# A minibinder against an Acorus pectinesterase inhibitor domain

The surface this binder covers is a long, mostly helical face of a pectinesterase inhibitor domain-containing protein from Acorus. Aliphatic and aromatic side chains run along it, with charged groups at their edges. The target sequence may represent just one domain of the protein.

Target: MASTTTKLPLLLLLISLPLILSSRPESGRPSDRVDQTVTISQNTEVNIIESHSYVSKLLASSTDAKDKVILAFIVNLYNAMLVDIGKVIIDVKLNDDVSWSFAKLAAANANNAAVLAADKAKGLRGGPPKELVSRGENLVRHTSIVVSLTK

The binder has 92 residues and meets this face with two helices joined by a loop.

Starting design: MSEEEAEEAERRVREAAAEMLIRLAFQFRPSFRDMLEIFRDAVEKGEFDPEDIPESSEDIREFAAFYDARMDDYRDLAKAMLEEIEEERKRA

Here is the predicted structure of the unmutated complex.
């Protein structure tokens, strides 16, 4: 309870900060840009989930300690991408200047995670499977589109 | 903006912030712990080729830095928003 009570004012500030800024005149973006960004981000979520499932199966069947660490790293990066893309969807639906700034950061973070995951795959013994390379390139491409839409 | 519109915008922002905090609290912590366990378990069981341990240890450090940087980004945004609110109060 003391830890919860001590953190309550900070939590209230974090919750209220975007609201206080959004009480300024809203400028947002046209509803078709919001819809487009949501649609592309939802497609990106599906691709992340499918690629996460694929890499999780590789991890589960791996017998090499070095490969297990690399594959776990990639699984964790895909988890971070899911959080980031989910945040993009939430923020663009709020559709004010502050929320689009948060969406822009989340999109960049997702793209950075996709790039790092593709780079980590190169360390697999014998190189990455062709399907992992293809999925990694696809995630970099999809997250790059989300970055472009949140610019 | 009408009072009703402002109240709805306030509610939507509160919901978005709460969702973000929940995702951060629950999705990152277990994943990092799992990666650490994979590494430590393999070292303890002697399952590593000794030549691979330095590289895998660097991957653990790199992921820890990636995790810390992502948490720093959210903290920096909150801090910047607090500073902007304070500057506006001074102008009013």
């Amino acid at each position: 309870m003391a830890s919860t009570t001590t953190k309550l004012p900070l939590l209230l500030l974090l919750i209220s900060l975007p609201l206080i800024l959004s009480s300024r005149p809203e400028s947002g973006r046209p509803s078709d840009r919001v819809d487009q960004t949501v649609t592309i981000s939802q497609n990106t979520e599906v691709n992340i989930i499918e690629s996460h499932s694929y890499v999780s199966k590789l991890l589960a069947s791996s017998t090499d300690a070095k490969d297990k660490v690399i594959l776990a790293f990639i699984v964790n990066l895909y988890n971070a991408m899911l959080v980031d893309i989910g945040k993009v969807i939430i923020d663009v639906k709020l559709n004010d200047d502050v929320s689009w700034s948060f969406a822009k950061l989340a999109a960049a973070n997702a793209n950075n995670a996709a790039v790092l995951a593709a780079d980590k795959a190169k360390g697999l013994r014998g190189g990455p499977p062709k399907e992992l390379v293809s999925r990694g390139e696809n995630l970099v491409r999809h997250t790059s589109i989300v970055v472009s839409l949140t610019k | 903006m009408s009072e009703e519109e402002a109240e709805e915008a306030e509610r939507r922002v509160r919901e978005a912030a709460a969702e973000m905090l929940i995702r951060l609290a629950f999705q990152f912590r277990p994943s990092f712990r799992d990666m650490l366990e994979i590494f430590r378990d393999a070292v303890e069981k002697g399952e590593f080729d000794p030549e691979d341990i330095p590289e895998s240890s660097e991957d653990i450090r790199e992921f820890a830095a990636f995790y810390d940087a992502r948490m720093d980004d959210y903290r920096d945004l909150a801090k910047a928003m607090l500073e902007e609110i304070e500057e506006e109060r001074k102008r009013a």

All structures and binding outcomes reported here come from computational prediction, and none is measured.

At the start, binder M35, F63 and F66 lie along target F73, N76 and L77. Binder D52 and E55 form salt bridges with target R125 and K66, respectively, while binder D59 and E62 share target K120. Farther along, binder R70 pairs with target D84, and binder L77 and M81 rest on target F102.

Each trial mutates the best binder so far, called the parent sequence. Mutations are carried forward only when the variant improves on it.

## The middle of the target face and the binder's loop

Trial 1. The V13→A + D59→L variant should, by prediction, bind the target more tightly than the parent sequence. In helix 1, A13 gives up the valine's contact with target L19. In helix 2, L59 loses the aspartate's salt bridge to target K120 but packs against that lysine, keeps F73 and reaches V69. Leucine plausibly suits this largely nonpolar patch better than a carboxylate, though the trial does not separate the mutations. Both enter the parent sequence.

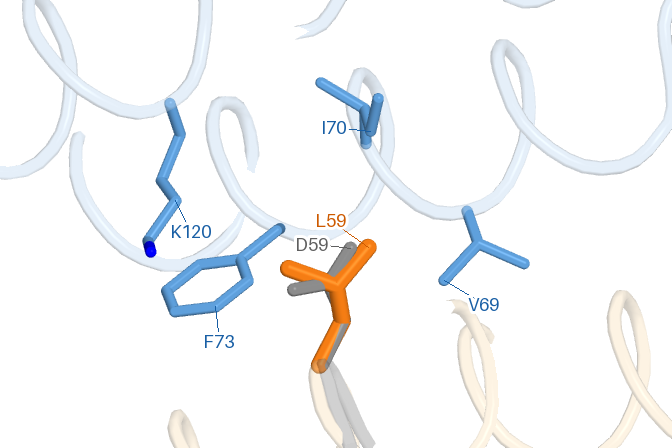
D59→L beside target V69, I70, F73 and K120, with the old side chain gray, the new one orange and target residues blue. In every panel, a dashed line is a polar contact in that particular model; the text follows the consensus of the predictions, so the two can differ.

Trial 2. If we introduce E47→L, we can expect much looser binding. Binder E47 sits in the loop and only grazes target A65 and K68, yet the variant has no reliable placement on the target. Such light contacts do not explain the loss. A charged side chain may simply suit this loop better than a greasy one.

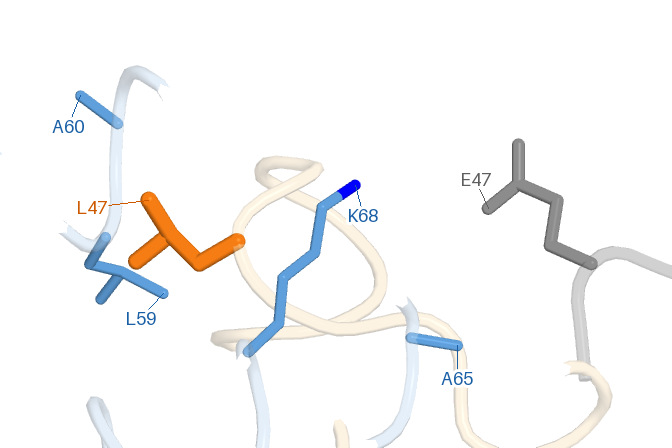
E47→L laid onto the parent pose, near target L59, A60, A65 and K68.

## The far end of helix 2 and the interface margins

Trial 3. Prediction places A78→I + I85→D about level with the parent sequence. Binder position 78 trades target L13 for F102, and D85 loses the isoleucine's packing on target L21. The binder shifts, and its E88 no longer pairs with target R24. New packing on F102, which binder Y74 also joins, may offset the losses. Neither mutation is kept.

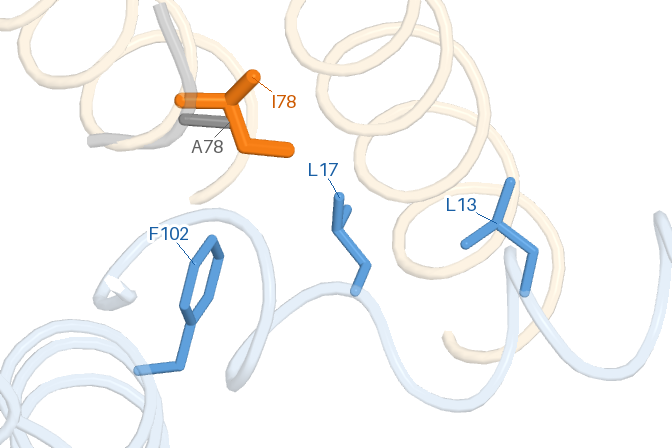
A78→I with target L13, L17 and F102.

Trial 4. Logged A42→G. Predicted affinity for the target: roughly maintained. The helix 1 alanine only brushes target A65, and glycine makes no lasting contact. The pose moves and some helix 2 packing drops away, but the methyl group appears dispensable. The parent sequence stands.

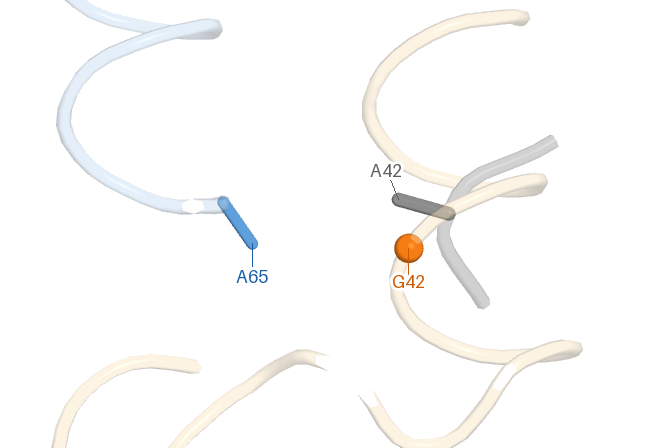
A42→G next to target A65.

Trial 5. Here the binder carries F28→G + R75→E, and it is predicted to fall far short of the parent sequence. Binder F28 had rested on target L82, and binder R75 on target L10. No dependable complex remains. Glycine removes a large hydrophobic surface and can weaken a helix, while glutamate reverses a charge, so either mutation could be responsible.

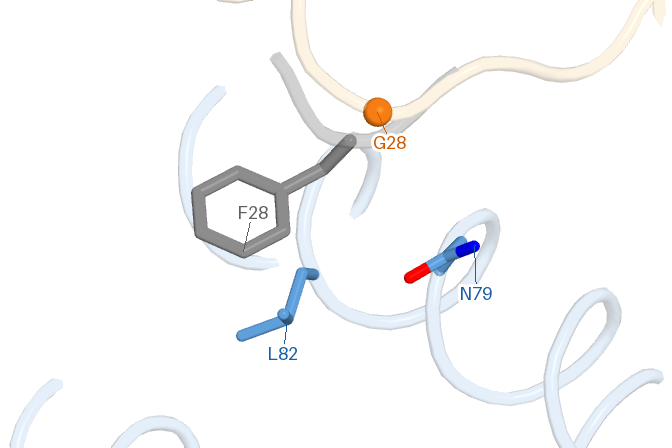
F28→G with target N79 and L82.

Trial 6. The M71→Q variant is expected to bind less tightly than the parent sequence. Both side chains reach from helix 2 to target L10, so the contacts alone do not account for the drop. A polar amide is probably a poorer neighbor for leucine than methionine's thioether.

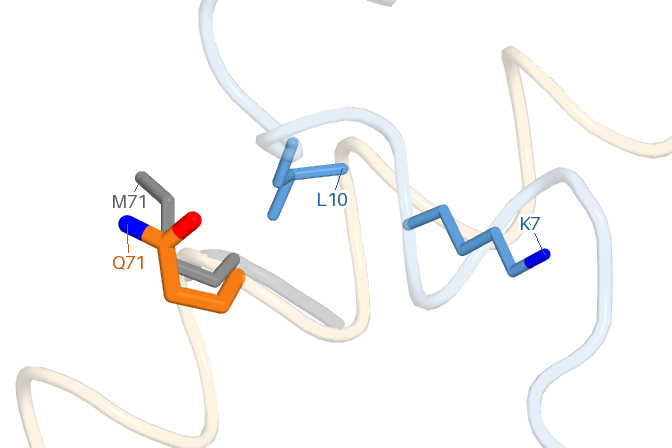
M71→Q beside target K7 and L10.

Trial 7. If we introduce M81→L, modelled binding holds about steady. Leucine does not retain the methionine's packing on target V98 and F102. The binder settles differently, bringing its E84 against target P18 and moving its F66 off target A113. This end of helix 2 seems to tolerate more than one arrangement. The parent sequence keeps M81.

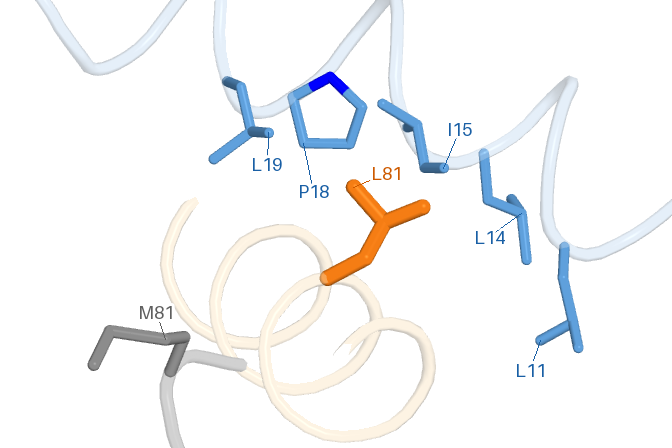
M81→L with the old binder laid onto the new pose, near target L11, L14, I15, P18 and L19.

Trial 8. The computed ranking puts F48→Y + L77→N below the parent sequence. In the binder's loop, F48 had packed against target A65 and K66, whereas tyrosine only skims A65. Binder N77 keeps target F102, loses L105 and hydrogen-bonds to K87. The shifted pose also adds hydrogen bonds to target N109. These polar gains apparently fail to repay the lost packing, though neither mutation can be blamed alone.

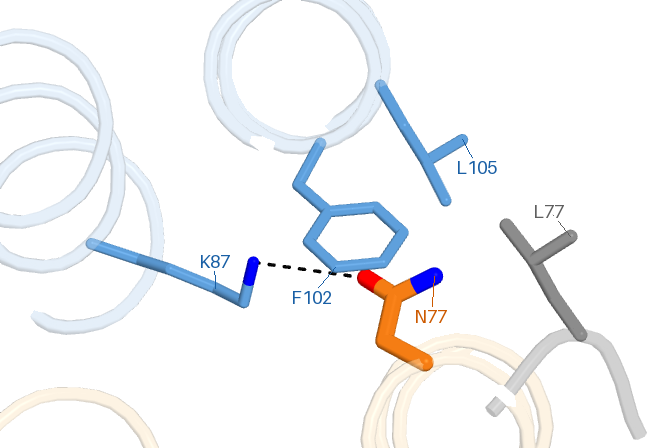
L77→N with the old binder laid onto the new pose, among target K87, F102 and L105.

## The aromatic center and its flanks

Trial 9. Logged I38→A + F63→I. Predicted affinity: sharply worsened. Binder I38 had leaned on target L59 and K68, and binder F63 on target F73 and N76. The variant cannot be placed with confidence. Both mutations shrink hydrophobic side chains, and a branched isoleucine cannot reproduce a ring's broad face, so lost packing at either site is a plausible cause.

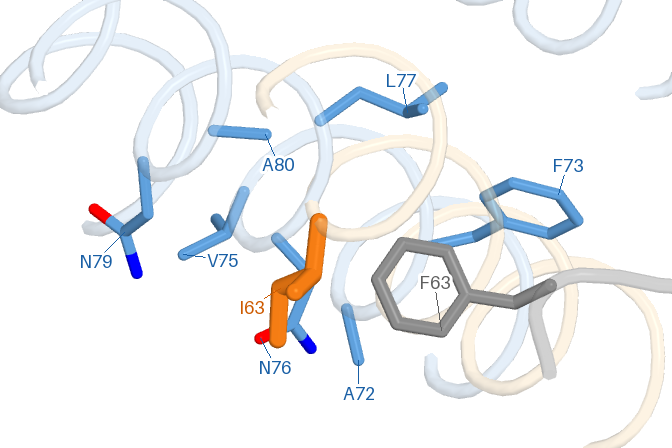
F63→I laid onto the parent pose, with target residues including A72, F73, N76 and L77.

Trial 10. Carrying D52→N, the binder is predicted to underperform the parent sequence by a wide margin. Binder D52 lies against target K66 and forms a salt bridge with R125, despite the like charge of target D64 nearby. Asparagine keeps nearly the same shape, yet no convincing pose survives. This points to the negative charge as the feature that matters.

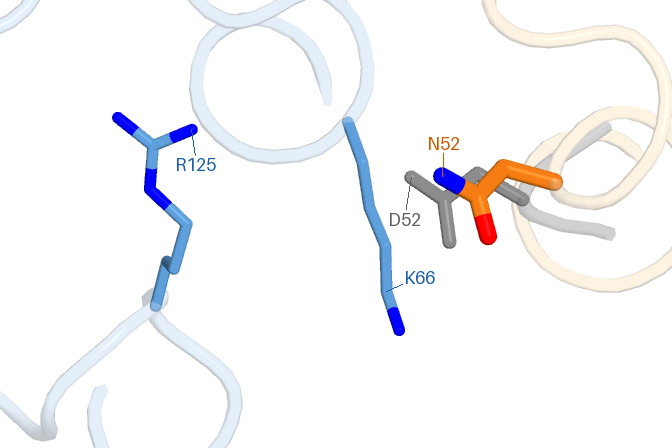
D52→N with target K66 and R125.

Trial 11. The F28→N + D52→W variant is expected to bind far less tightly than the parent sequence. It puts a polar group where binder F28 met target L82, and a bulky neutral ring where binder D52 paired with target R125. Its position on the target is unresolved. Losing the charge could be enough, as trial 10 suggests, so the cost of N28 is unknown.

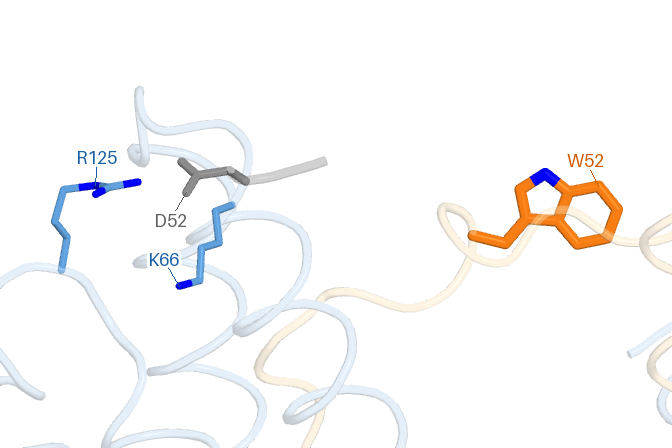
D52→W laid onto the parent pose, beside target K66 and R125.

Trial 12. If we introduce F32→Y, the prediction is looser binding. Neither ring at this helix 1 position keeps contact with the target. Elsewhere, binder F28 gains target V83, while binder M71 leaves target L10 and binder E88 loses its salt bridge to target R24. The hydroxyl presumably acts indirectly, in a way the contacts do not reveal.

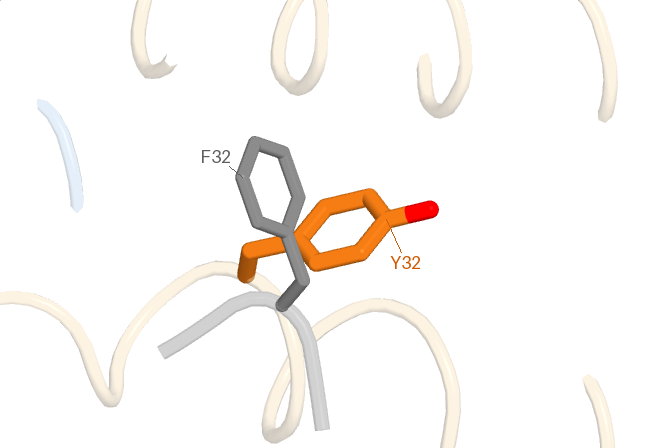
F32→Y with the old binder laid onto the new pose and no target residue close enough to draw.

Trial 13. Prediction ranks R14→F + F66→S far below the parent sequence. Binder R14 had touched target L19, and binder F66 had nestled among target L77, A113 and L116. No trustworthy pose emerges. Serine is probably too small and polar to cover that hydrophobic patch, but the new ring at position 14 may also contribute.

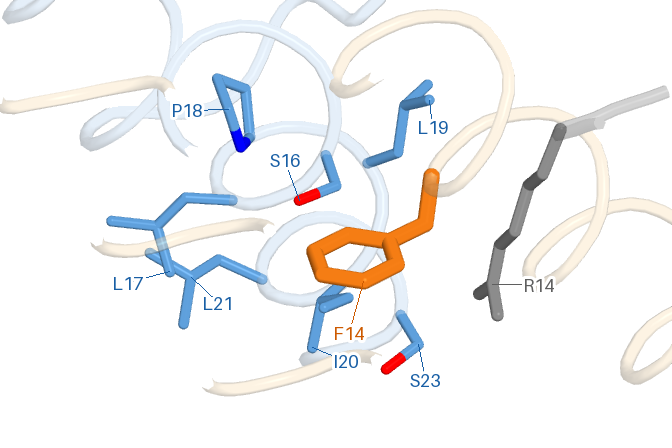
R14→F laid onto the parent pose, near target L17, P18, L19 and I20.

Trial 14. Logged A17→E + F26→W. Computed affinity: essentially maintained. Binder E17 gains packing on target I90, where alanine had no stable contact, but also approaches the negative charge of target D91. Binder W26 loses the phenylalanine's contact with target L8. The pose shifts, and gains and penalties may roughly cancel. Neither mutation goes forward.

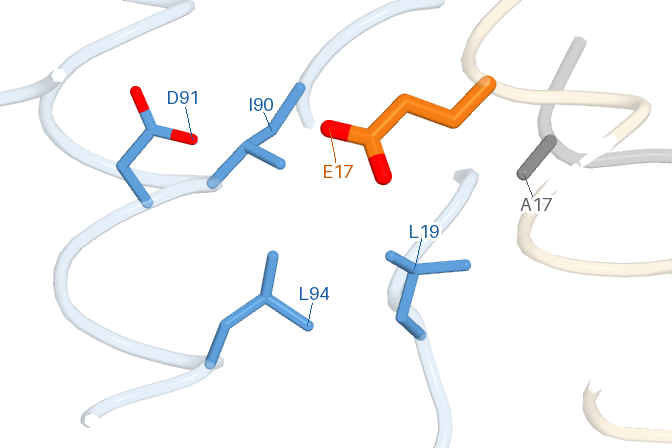
A17→E with the old binder laid onto the new pose, near target L19, I90, D91 and L94.

Trial 15. This binder carries L59→D and is predicted to bind much more weakly than the parent sequence. Restoring aspartate removes the leucine that packed on target V69, F73 and K120, and leaves no well-defined complex. Because binder A13 stays, this trial isolates position 59. In this background, nonpolar packing appears to be worth more than a possible salt bridge to K120.

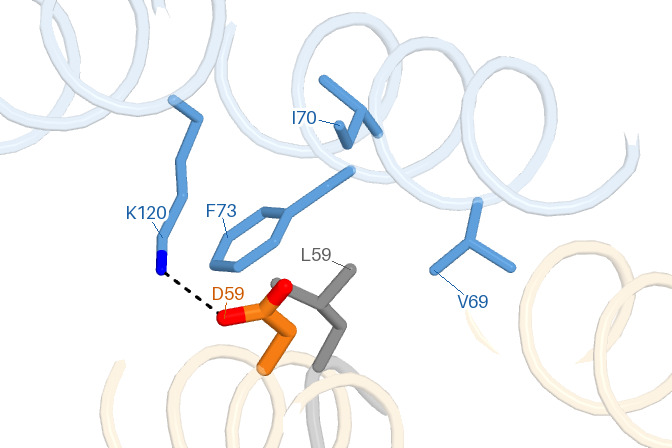
L59→D among target V69, I70, F73 and K120.

Trial 16. The F28→A + R70→N variant should, as modelled, bind far less tightly than the parent sequence. Binder R70 had paired with target D84 and hydrogen-bonded to the backbone of target A80, and asparagine lacks both its reach and its charge. Alanine removes the binder ring that met target L82. The variant finds no reliable pose, and either loss could explain that.

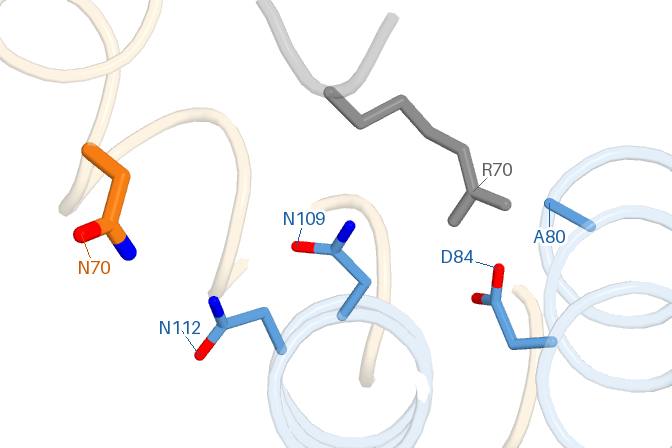
R70→N laid onto the parent pose, with target A80, D84, N109 and N112.

## The helices near the binder's termini

Trial 17. If we introduce A16→K, we can expect much tighter binding. The helix 1 alanine had no lasting target contact. Lysine forms a salt bridge with target D91, hydrogen-bonds to S99 and packs along V98, S99 and F102. Its charged tip and long hydrocarbon stem seem well matched to an acid bordering a hydrophobic patch.

The pose shifts too, and binder R12 now pairs with target D96 and touches V98. Some contacts go, including binder L21 on target I15 and binder M35 on target A72. The gain belongs to this one mutation, though part of it may come through the rearrangement. K16 joins the parent sequence.

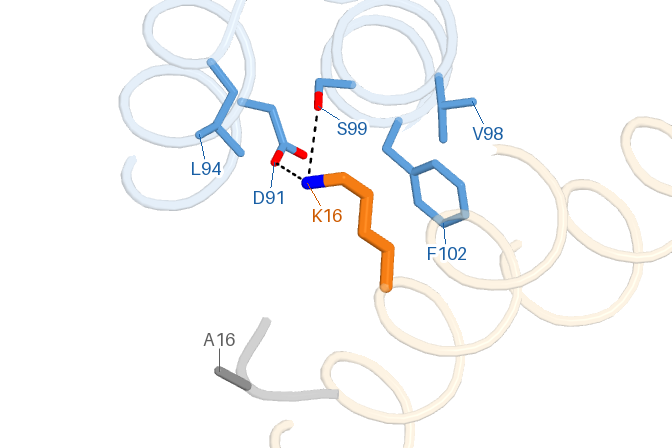
A16→K with the old binder laid onto the new pose, beside target D91, L94, V98, S99 and F102.

Trial 18. The computed ranking leaves A9→K + I85→F about level with the parent sequence. Binder A9 had scarcely reached target V98, whereas K9 packs against it and forms a salt bridge with target D97. Binder F85 also meets V98, where I85 had no stable contact. The added contacts bring no clear benefit, perhaps because water competes for exposed charges at the rim. Neither mutation is kept.

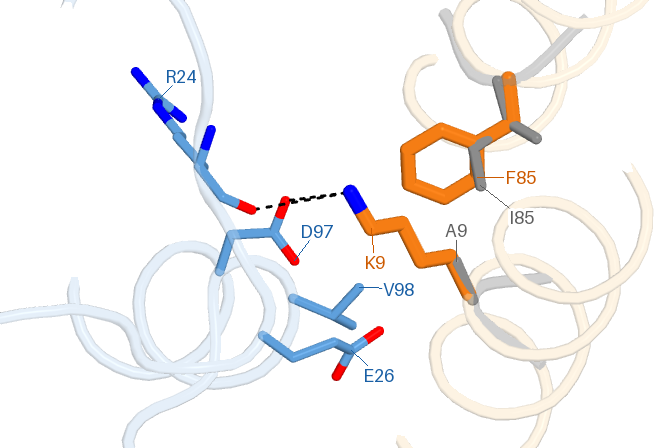
A9→K + I85→F with target R24, E26, D97 and V98.

## The interface as a whole

The best design is the one from trial 17, carrying V13→A + A16→K + D59→L. It is predicted to bind far better than the starting design, and its interface is modelled with confidence.

Final design: MSEEEAEEAERRAREKAAEMLIRLAFQFRPSFRDMLEIFRDAVEKGEFDPEDIPESSELIREFAAFYDARMDDYRDLAKAMLEEIEEERKRA

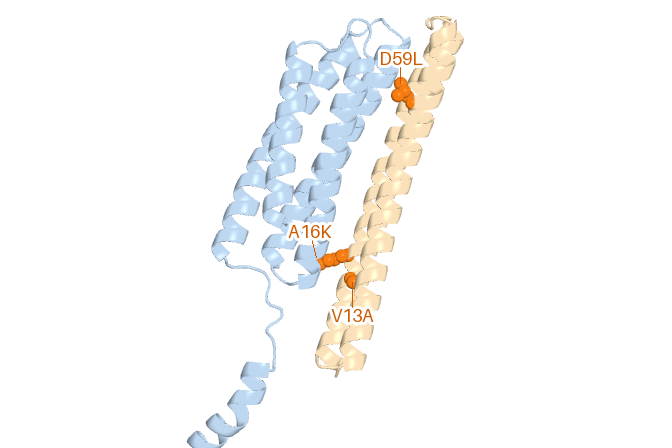
The whole final complex, with the target pale blue, the binder pale orange and the side chains that differ from the start as orange spheres.

The predictions favor a hydrophobic strip held by well-placed charges. The clearest evidence comes from single mutations: leucine at binder position 59 against target V69 and F73, aspartate at 52 facing target R125, and lysine at 16 reaching target D91 alongside V98 and F102.

Paired mutations give less certain support for keeping large nonpolar side chains at binder F28, I38, F48, F63, F66 and L77, and a long cation at R70 opposite target D84. Binder E47, M71 and F32 also fare better than the replacement tried at each, for reasons their contacts leave open.

The predictions argue against neutralizing binder position 52, returning an acid to 59, or making the hydrophobic strip smaller or more polar. An extra hydrogen bond or salt bridge is not enough by itself. They favor side chains that pack on the target's nonpolar surface and, where they carry a charge, deliver it to an opposite charge at the edge of that surface.